A phenylalanine on one of the target's strands is the landmark of this site, lying near a nonpolar patch edged by acidic side chains. The target is a CheW-like domain-containing protein from an endosymbiont of Galathealinum brachiosum, and the binder is a two-helix minibinder of 69 residues.

Target sequence: MSEEIKCMILKINGDELLMPNASVAEIIPIKNIINVANKPAWMLGYLDWRGHSVPLVSFEAMGEVRMPSLASGNVKAAVLFSIGEDSNFPFMSILMQDAPSIINVKEADVISNKEKINHPAVGDKVMMADGTYSIINLEKLESIVKEVMTH

Starting binder: DELMEEIREEFREQEEVFRRRMRRRREGGGDEEEDERIMRDQKWLVIVGFLLLQLLIARRARRLREELQ

A model of the two together, with the target as the first chain:
Amino acid sequence: MSEEIKCMILKINGDELLMPNASVAEIIPIKNIINVANKPAWMLGYLDWRGHSVPLVSFEAMGEVRMPSLASGNVKAAVLFSIGEDSNFPFMSILMQDAPSIINVKEADVISNKEKINHPAVGDKVMMADGTYSIINLEKLESIVKEVMTH
Amino acid sequence: DELMEEIREEFREQEEVFRRRMRRRREGGGDEEEDERIMRDQKWLVIVGFLLLQLLIARRARRLREELQ
Repeated sequence: MSEEIKCMILKINGDELLMPNASVAEIIPIKNIINVANKPAWMLGYLDWRGHSVPLVSFEAMGEVRMPSLASGNVKAAVLFSIGEDSNFPFMSILMQDAPSIINVKEADVISNKEKINHPAVGDKVMMADGTYSIINLEKLESIVKEVMTH
Repeated sequence: DELMEEIREEFREQEEVFRRRMRRRREGGGDEEEDERIMRDQKWLVIVGFLLLQLLIARRARRLREELQ
């Protein structure tokens, strides 16, 4: 008997991230990025969102293969819930190249096993009828972002 | 199996509860203790969501292996 999970597809440069819909707090336009000095290229800065200073990261740049585009257009941020114990780090965000999609993922939709993983915050890859998706390791992503935020 | 069904039903119920709480929060009906409970419940929902997704994929991989034997 097949089970299904409502998921969101986040569109980044050269890949699509698949995650449970519940992990996404909000999709917001990118207006003002508060820049920071002396950070990795994937650390784009901070967004002011609902009274929080939320780090904005480029997921693809963490893999050191591709760079995001910040040119005017359809770029948005997906604000994600952090799952760690640090109450001072409740949210983080990922730069997207376009609006996300919502799908219900069923066991029958999965076609094959994962490909080789060479991204520090990808936990799995899955092939489905419409292509390949990366499933993030949210705990690892949180750890990577948090480490950069400490001086 | 029955455990997976129970986890899936709990996930649906908690997702609906979260949506109602967030709607009420926007209308100004929350306090600090309520906000903490909402965040804790959402954190759990995120963890369970990723677990369910991984289990779904693992079940598919197991079934495909069994078909090859």

That landmark is target Phe81. Each candidate mutates the parent, the best binder so far, and is compared with it. All structures and binding effects here are a model's estimates, not measurements.

## Candidate 1

Q: Is the target predicted to be bound less tightly after Leu53 to Met and Arg60 to Lys?

A: Yes, less tightly. In the parent, Leu53 rests against target Ile5, Cys7 and Ile135, while Arg60 hydrogen-bonds to target Glu107 and the Val110 backbone. The candidate cannot be placed reliably, and either mutation could be responsible.

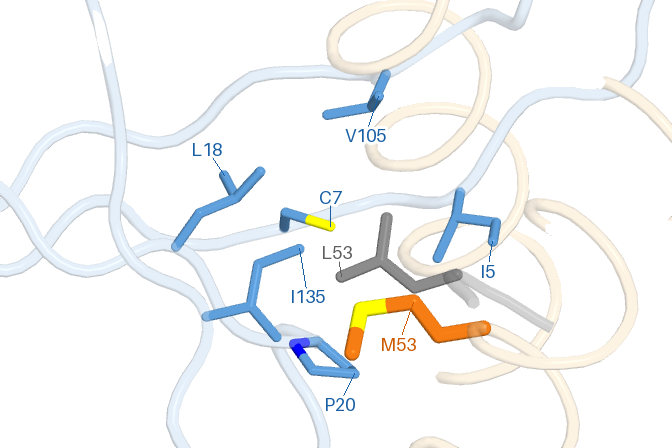
Leu53 to Met, overlaid on the parent's pose near target Ile5, Cys7 and Ile135, with the old side chain gray, the new orange and target residues blue. Each close-up shows one of several predicted models, with close polar atoms joined by dashes; the discussion ignores those that don't recur across predictions.

## Candidate 2

Q: Does Val46 to Tyr give better predicted affinity than the parent has?

A: No, poorer affinity. Val46 nestles among target Ser23, Phe81 and Ile83. The tyrosine version has no dependable pose, perhaps because its ring is too large for that space.

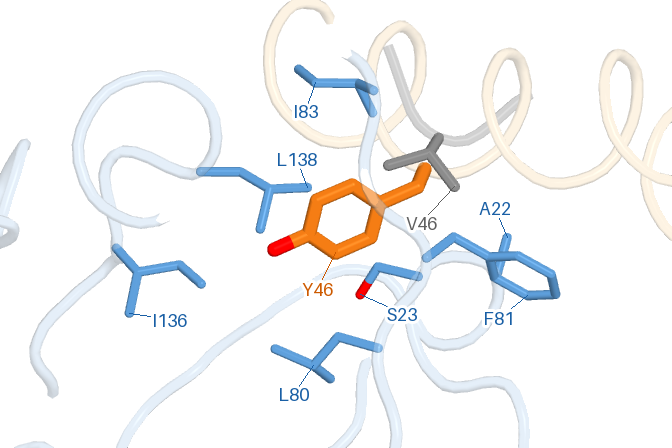
Val46 to Tyr, overlaid on the parent's pose near target Ser23, Phe81 and Ile83.

## Candidate 3

Q: Does Arg59 to Tyr strengthen the binder's modelled hold?

A: No, it weakens. Arg59 forms a salt bridge with target Glu107, which uncharged tyrosine cannot replace. That loss may explain why the placement becomes uncertain.

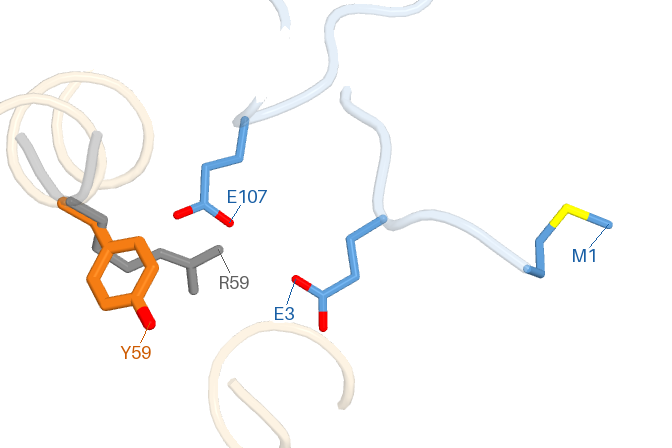
Arg59 to Tyr beside target Glu3 and Glu107.

## Candidate 4

Q: What is the computed verdict on Leu56 to Asp?

A: Strongly detrimental. Leu56 lies against target Ile5, Val105, Lys106 and Glu107. No trustworthy pose emerges with aspartate, which plausibly brings a negative charge too near both nonpolar side chains and a glutamate.

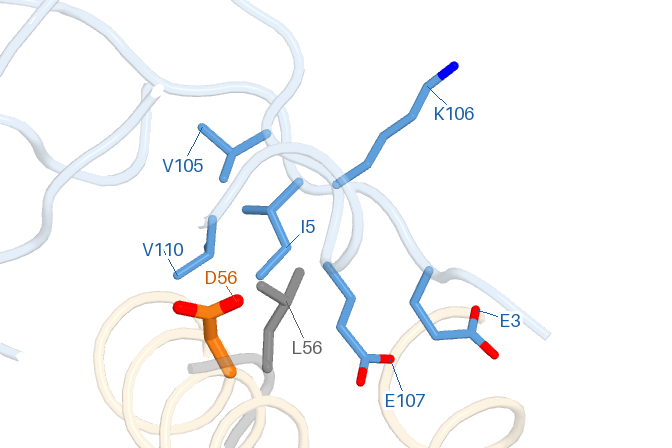
Leu56 to Asp, overlaid on the parent's pose near target Ile5, Val105 and Glu107.

## Candidate 5

Q: Do Phe18 to Ile and Met39 to Leu improve predicted binding?

A: No, it gets worse. Both original residues touch target Phe81, and Met39 also reaches target Phe91. The branched replacements may suit these rings less well, but the pose is unsettled and their effects cannot be separated.

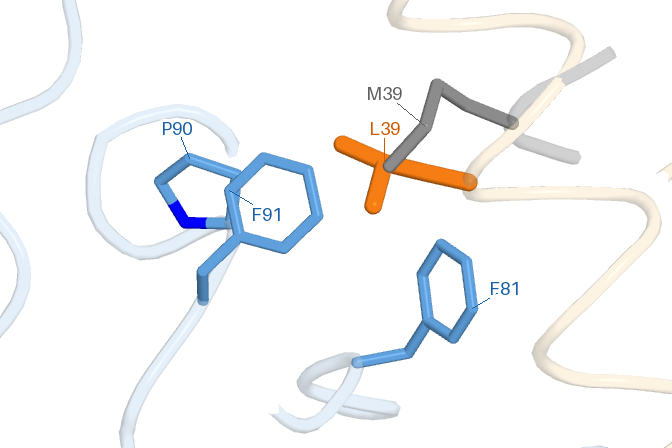
Met39 to Leu beside target Phe81 and Phe91.

## Candidate 6

Q: After Ile47 to Trp and Leu52 to Phe, is binding expected to be more or less avid?

A: Less avid, it seems. Ile47 leans on target Ile83, and Leu52 on target Ile5. The model cannot position this candidate with confidence; one or both aromatic rings may be too bulky.

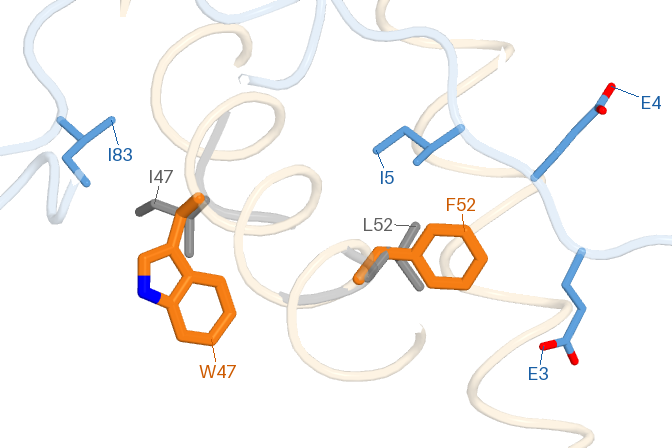
Leu52 to Phe and Ile47 to Trp, with target Ile5 and Ile83.

## Candidate 7

Q: Will modelled binding be less tight after Phe11 to Ser and Leu68 to Glu?

A: No, tighter, and this becomes the parent. Neither position touches the target consistently, before or after. Binder Glu5 no longer sits near the like-charged target Glu3, but binder Arg8 loses its salt bridge there, so the contacts do not clearly explain the gain.

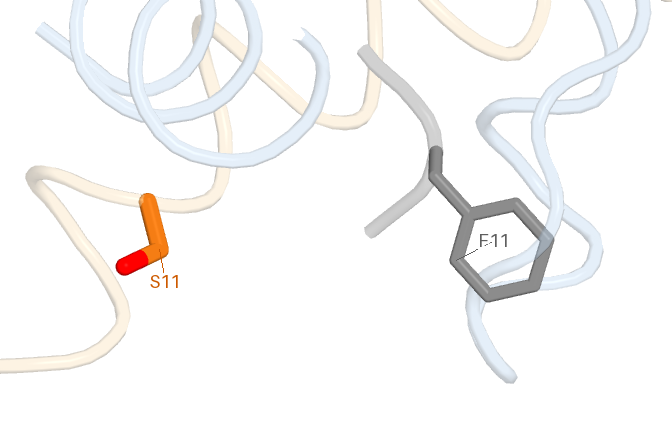
Phe11 to Ser, with the old binder overlaid on the new pose and no target residue close enough to draw.

## Candidate 8

Q: Do Leu45 to Phe and Leu64 to Ala give better computed affinity?

A: No, poorer affinity. Position 45 only grazes target Ala22 with either side chain, while alanine gives up Leu64's light touch on target Ile111. These small differences leave the cause unclear.

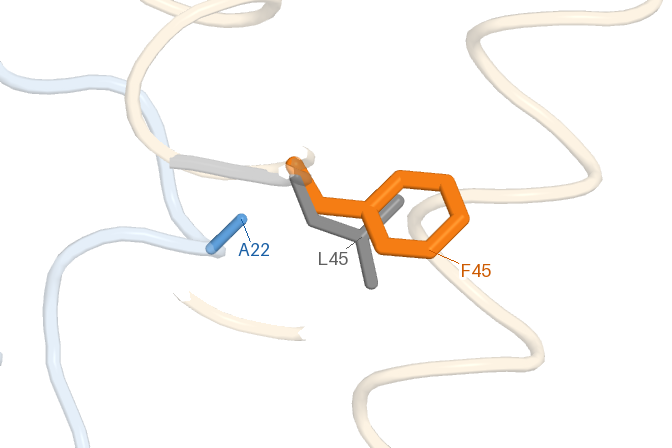
Leu45 to Phe beside target Ala22.

## Candidate 9

Q: Does Ala61 to Arg strengthen the predicted hold?

A: Yes, it strengthens it, and the mutation is kept. Alanine makes no lasting contact. Arginine reaches target Asp124 to form a salt bridge, and hydrogen-bonds to target Ser112 and the Lys125 backbone. Its length and positive charge apparently bring a polar patch within reach.

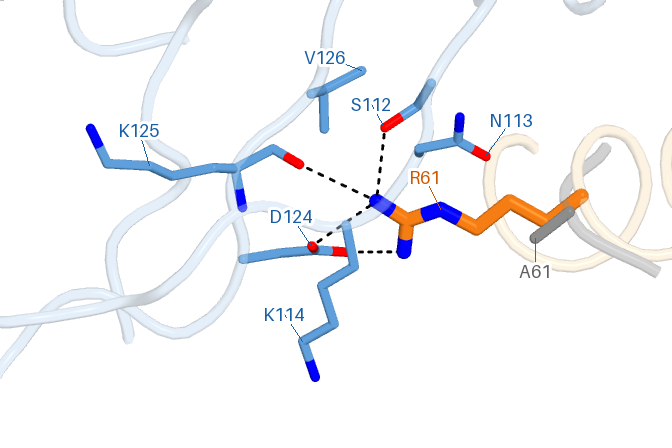
Ala61 to Arg with target Ser112, Asp124 and Lys125.

## Candidate 10

Q: What is the model's verdict on Ile57 to Pro?

A: Strongly detrimental. Ile57 fits against target Val110 and Val126, whereas the proline candidate has no reliable pose. Proline lacks a backbone hydrogen-bond donor and probably distorts the second helix.

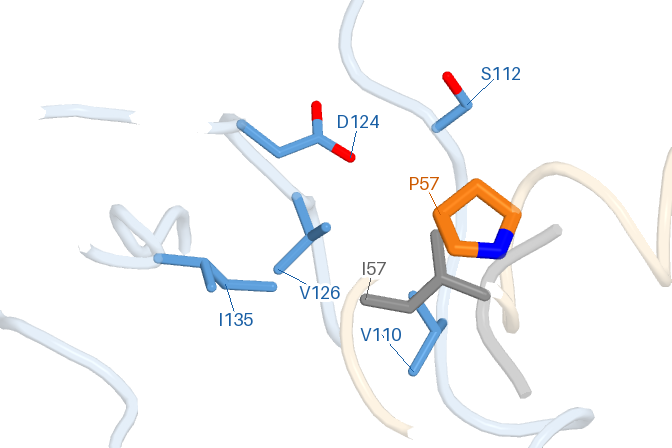
Ile57 to Pro near target Val110 and Val126.

## Candidate 11

Q: Does Glu10 to Tyr improve predicted binding?

A: Yes, greatly, making this the new parent. Glu10 has no stable contact, and tyrosine only brushes target Ile5, Pro20 and Ala22. However, binder Met4 now meets target Glu3, and binder Ile7 meets target Glu3 and Ile5, though some second-helix contacts lapse. Replacing a charge with a ring may let the first helix settle against the target.

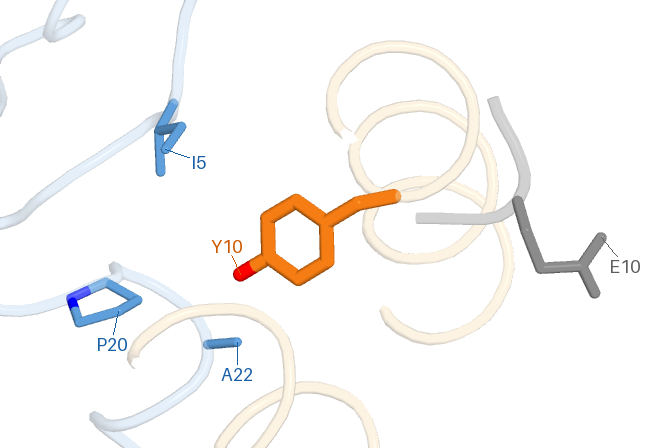
Glu10 to Tyr near target Ile5, Pro20 and Ala22, with the old binder overlaid on the new pose.

## Candidate 12

Q: After Leu45 to Asn and Leu52 to Asp, is modelled binding more or less avid?

A: Far less avid, it seems. Old and new residues alike only skim the target, position 45 at Ala22 and position 52 at Ile5. Some second-helix packing is gained, but binder Ile7 and Arg8 lose contacts. The leucines may help support the first helix.

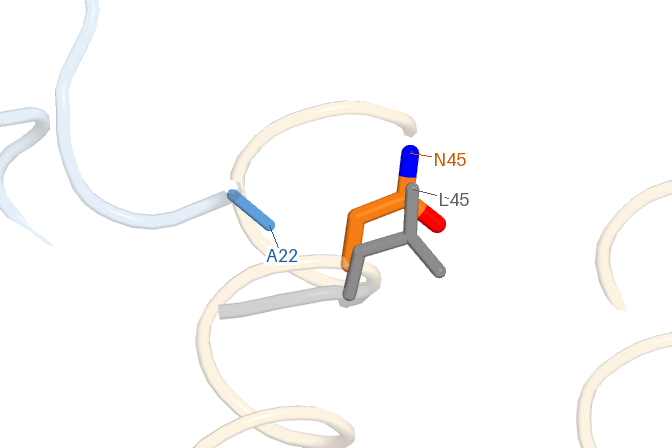
Leu45 to Asn beside target Ala22.

## Candidate 13

Q: Is binding predicted to be less tight after Met4 to Leu and Arg21 to Lys?

A: Yes, much less tight. Met4 lies against target Ser2 and Glu3, while leucine hardly reaches Glu3. Lysine keeps neither Arg21's hydrogen bond to the target Ala25 backbone nor its contact with target Phe81. Binder Ile7 also loses its packing. Even conservative mutations can matter, though neither is isolated here.

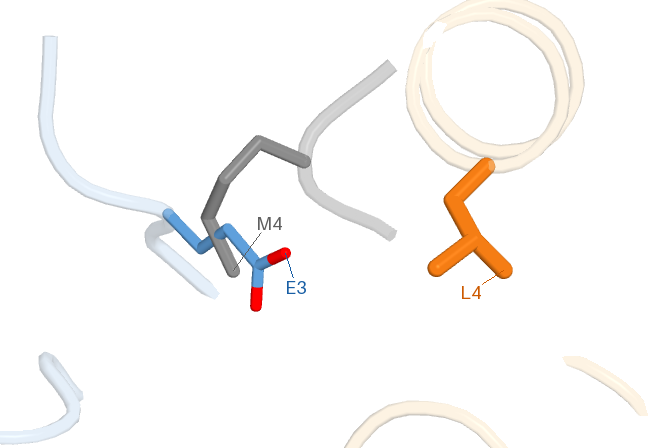
Met4 to Leu near target Glu3, with the old binder overlaid on the new pose.

## Candidate 14

Q: Does Gln42 to Phe give better expected affinity than the parent has?

A: No, far poorer. Gln42 touches target Phe81 and hydrogen-bonds to the target Ala22 backbone. Phenylalanine touches both residues but cannot make that bond. The first helix also trades its Met4 and Ile7 contacts for others further along, suggesting that the glutamine helps align the binder.

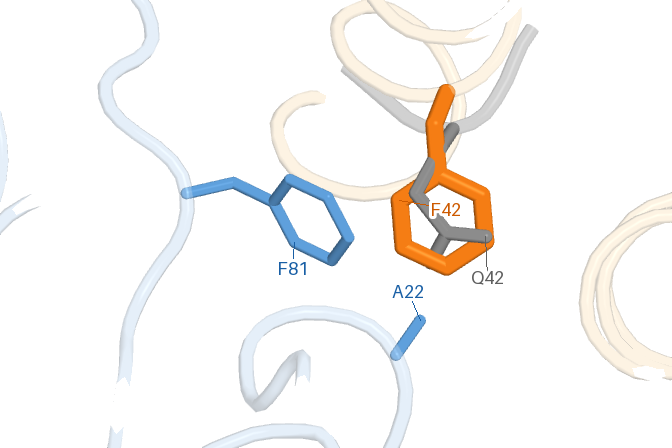
Gln42 to Phe with target Ala22 and Phe81.

## Candidate 15

Q: Does Leu56 to Phe strengthen the computed hold?

A: No, it weakens. The ring keeps leucine's contacts with target Ile5, Lys106 and Glu107 and adds Val105, but binder Leu53 loses target Ile5. Together with the aspartate result, this suggests a position needing both nonpolar character and moderate size.

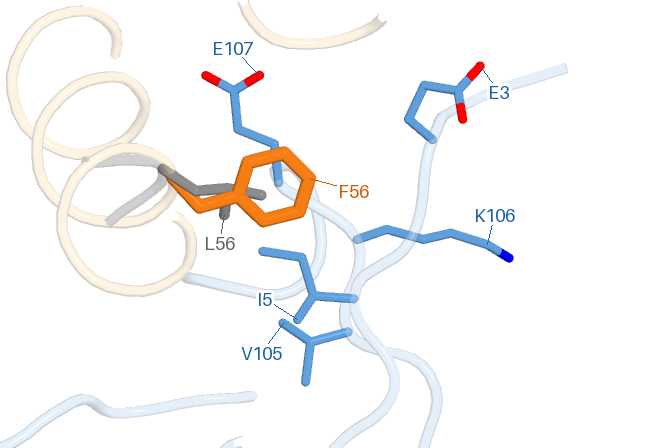
Leu56 to Phe among target Ile5, Val105, Lys106 and Glu107.

## Candidate 16

Q: What is the predicted verdict on Ser11 to Leu and Gly49 to Phe?

A: Strongly detrimental. Leucine loses serine's faint contact with target Glu4. Gly49 just brushes target Pro20, whereas phenylalanine presses against Pro20 and Ala22. Binder Met4 and Ile7 lose their packing, so the ring may displace the first helix, though Leu11 could share the blame.

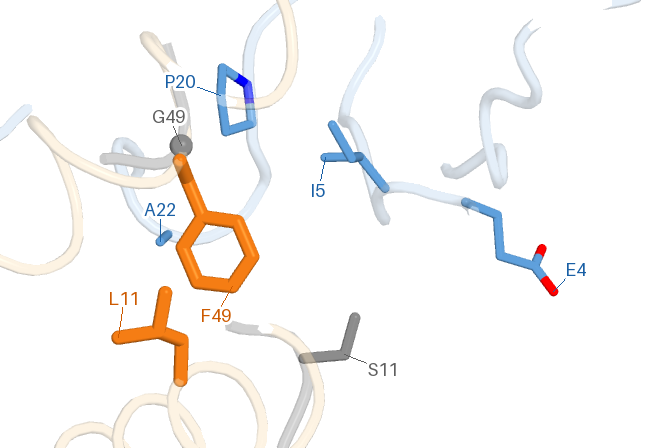
Gly49 to Phe and Ser11 to Leu, with target Glu4, Pro20 and Ala22.

## Candidate 17

Q: Do Val46 to Thr and Arg63 to Asn improve modelled binding?

A: No, it stays about the same, and the parent stands. Threonine, similar in size to valine, keeps target Ser23 and Ile83, loses Phe81 and hydrogen-bonds to the Ala22 backbone. Asparagine gives up Arg63's salt bridge with target Glu107. Gains and losses may cancel.

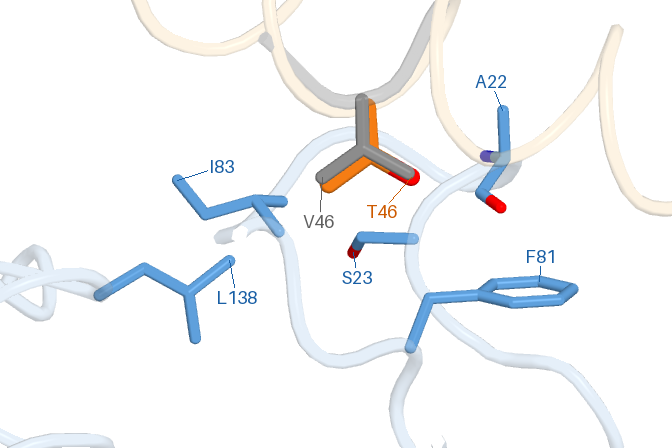
Val46 to Thr among target Ala22, Ser23, Phe81 and Ile83.

## What the target wants

The best design is candidate 11, which carries Glu10 to Tyr, Phe11 to Ser, Ala61 to Arg and Leu68 to Glu. Its interface is confidently modelled, and it is predicted to bind far better than the starting binder.

Final binder: DELMEEIREYSREQEEVFRRRMRRRREGGGDEEEDERIMRDQKWLVIVGFLLLQLLIARRRRRLREEEQ

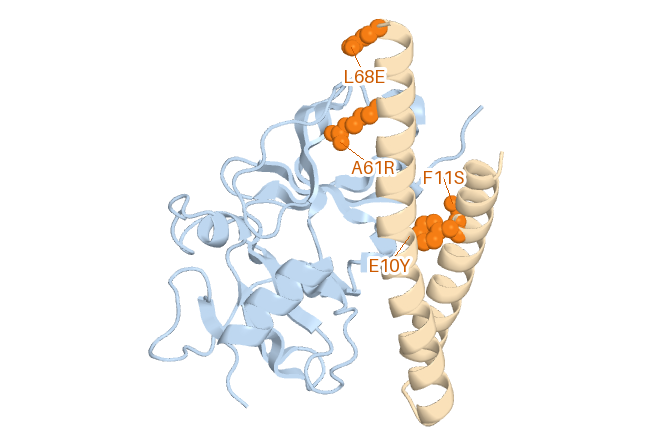
The final complex, with the target pale blue, the binder pale orange and side chains that differ from the start as orange spheres.

The predictions favor a nonpolar face on the binder's second helix: Met39 against target Phe81 and Phe91, Ile47 against Ile83, and Leu53, Leu56 and Ile57 along the patch of Ile5, Ile135 and Val126. Binder Phe50, never mutated, covers target Met19, Pro20 and their neighbors. Position 46 appears to need a small side chain, and position 42 a hydrogen-bonding one such as glutamine.

Around this face, they favor arginines at binder positions 59 and 60 near target Glu107, and at 61 for target Asp124. On the first helix, they favor Tyr10, with Met4 and Ile7 against the target's N-terminal stretch and Arg21 beside target Phe81.

They disfavor proline at 57, aspartate at 56, and aromatic rings at 42, 46, 56 and 59. Less certainly, since these mutations come in pairs, they also disfavor bulk at 49 and polar replacements for Leu45 and Leu52.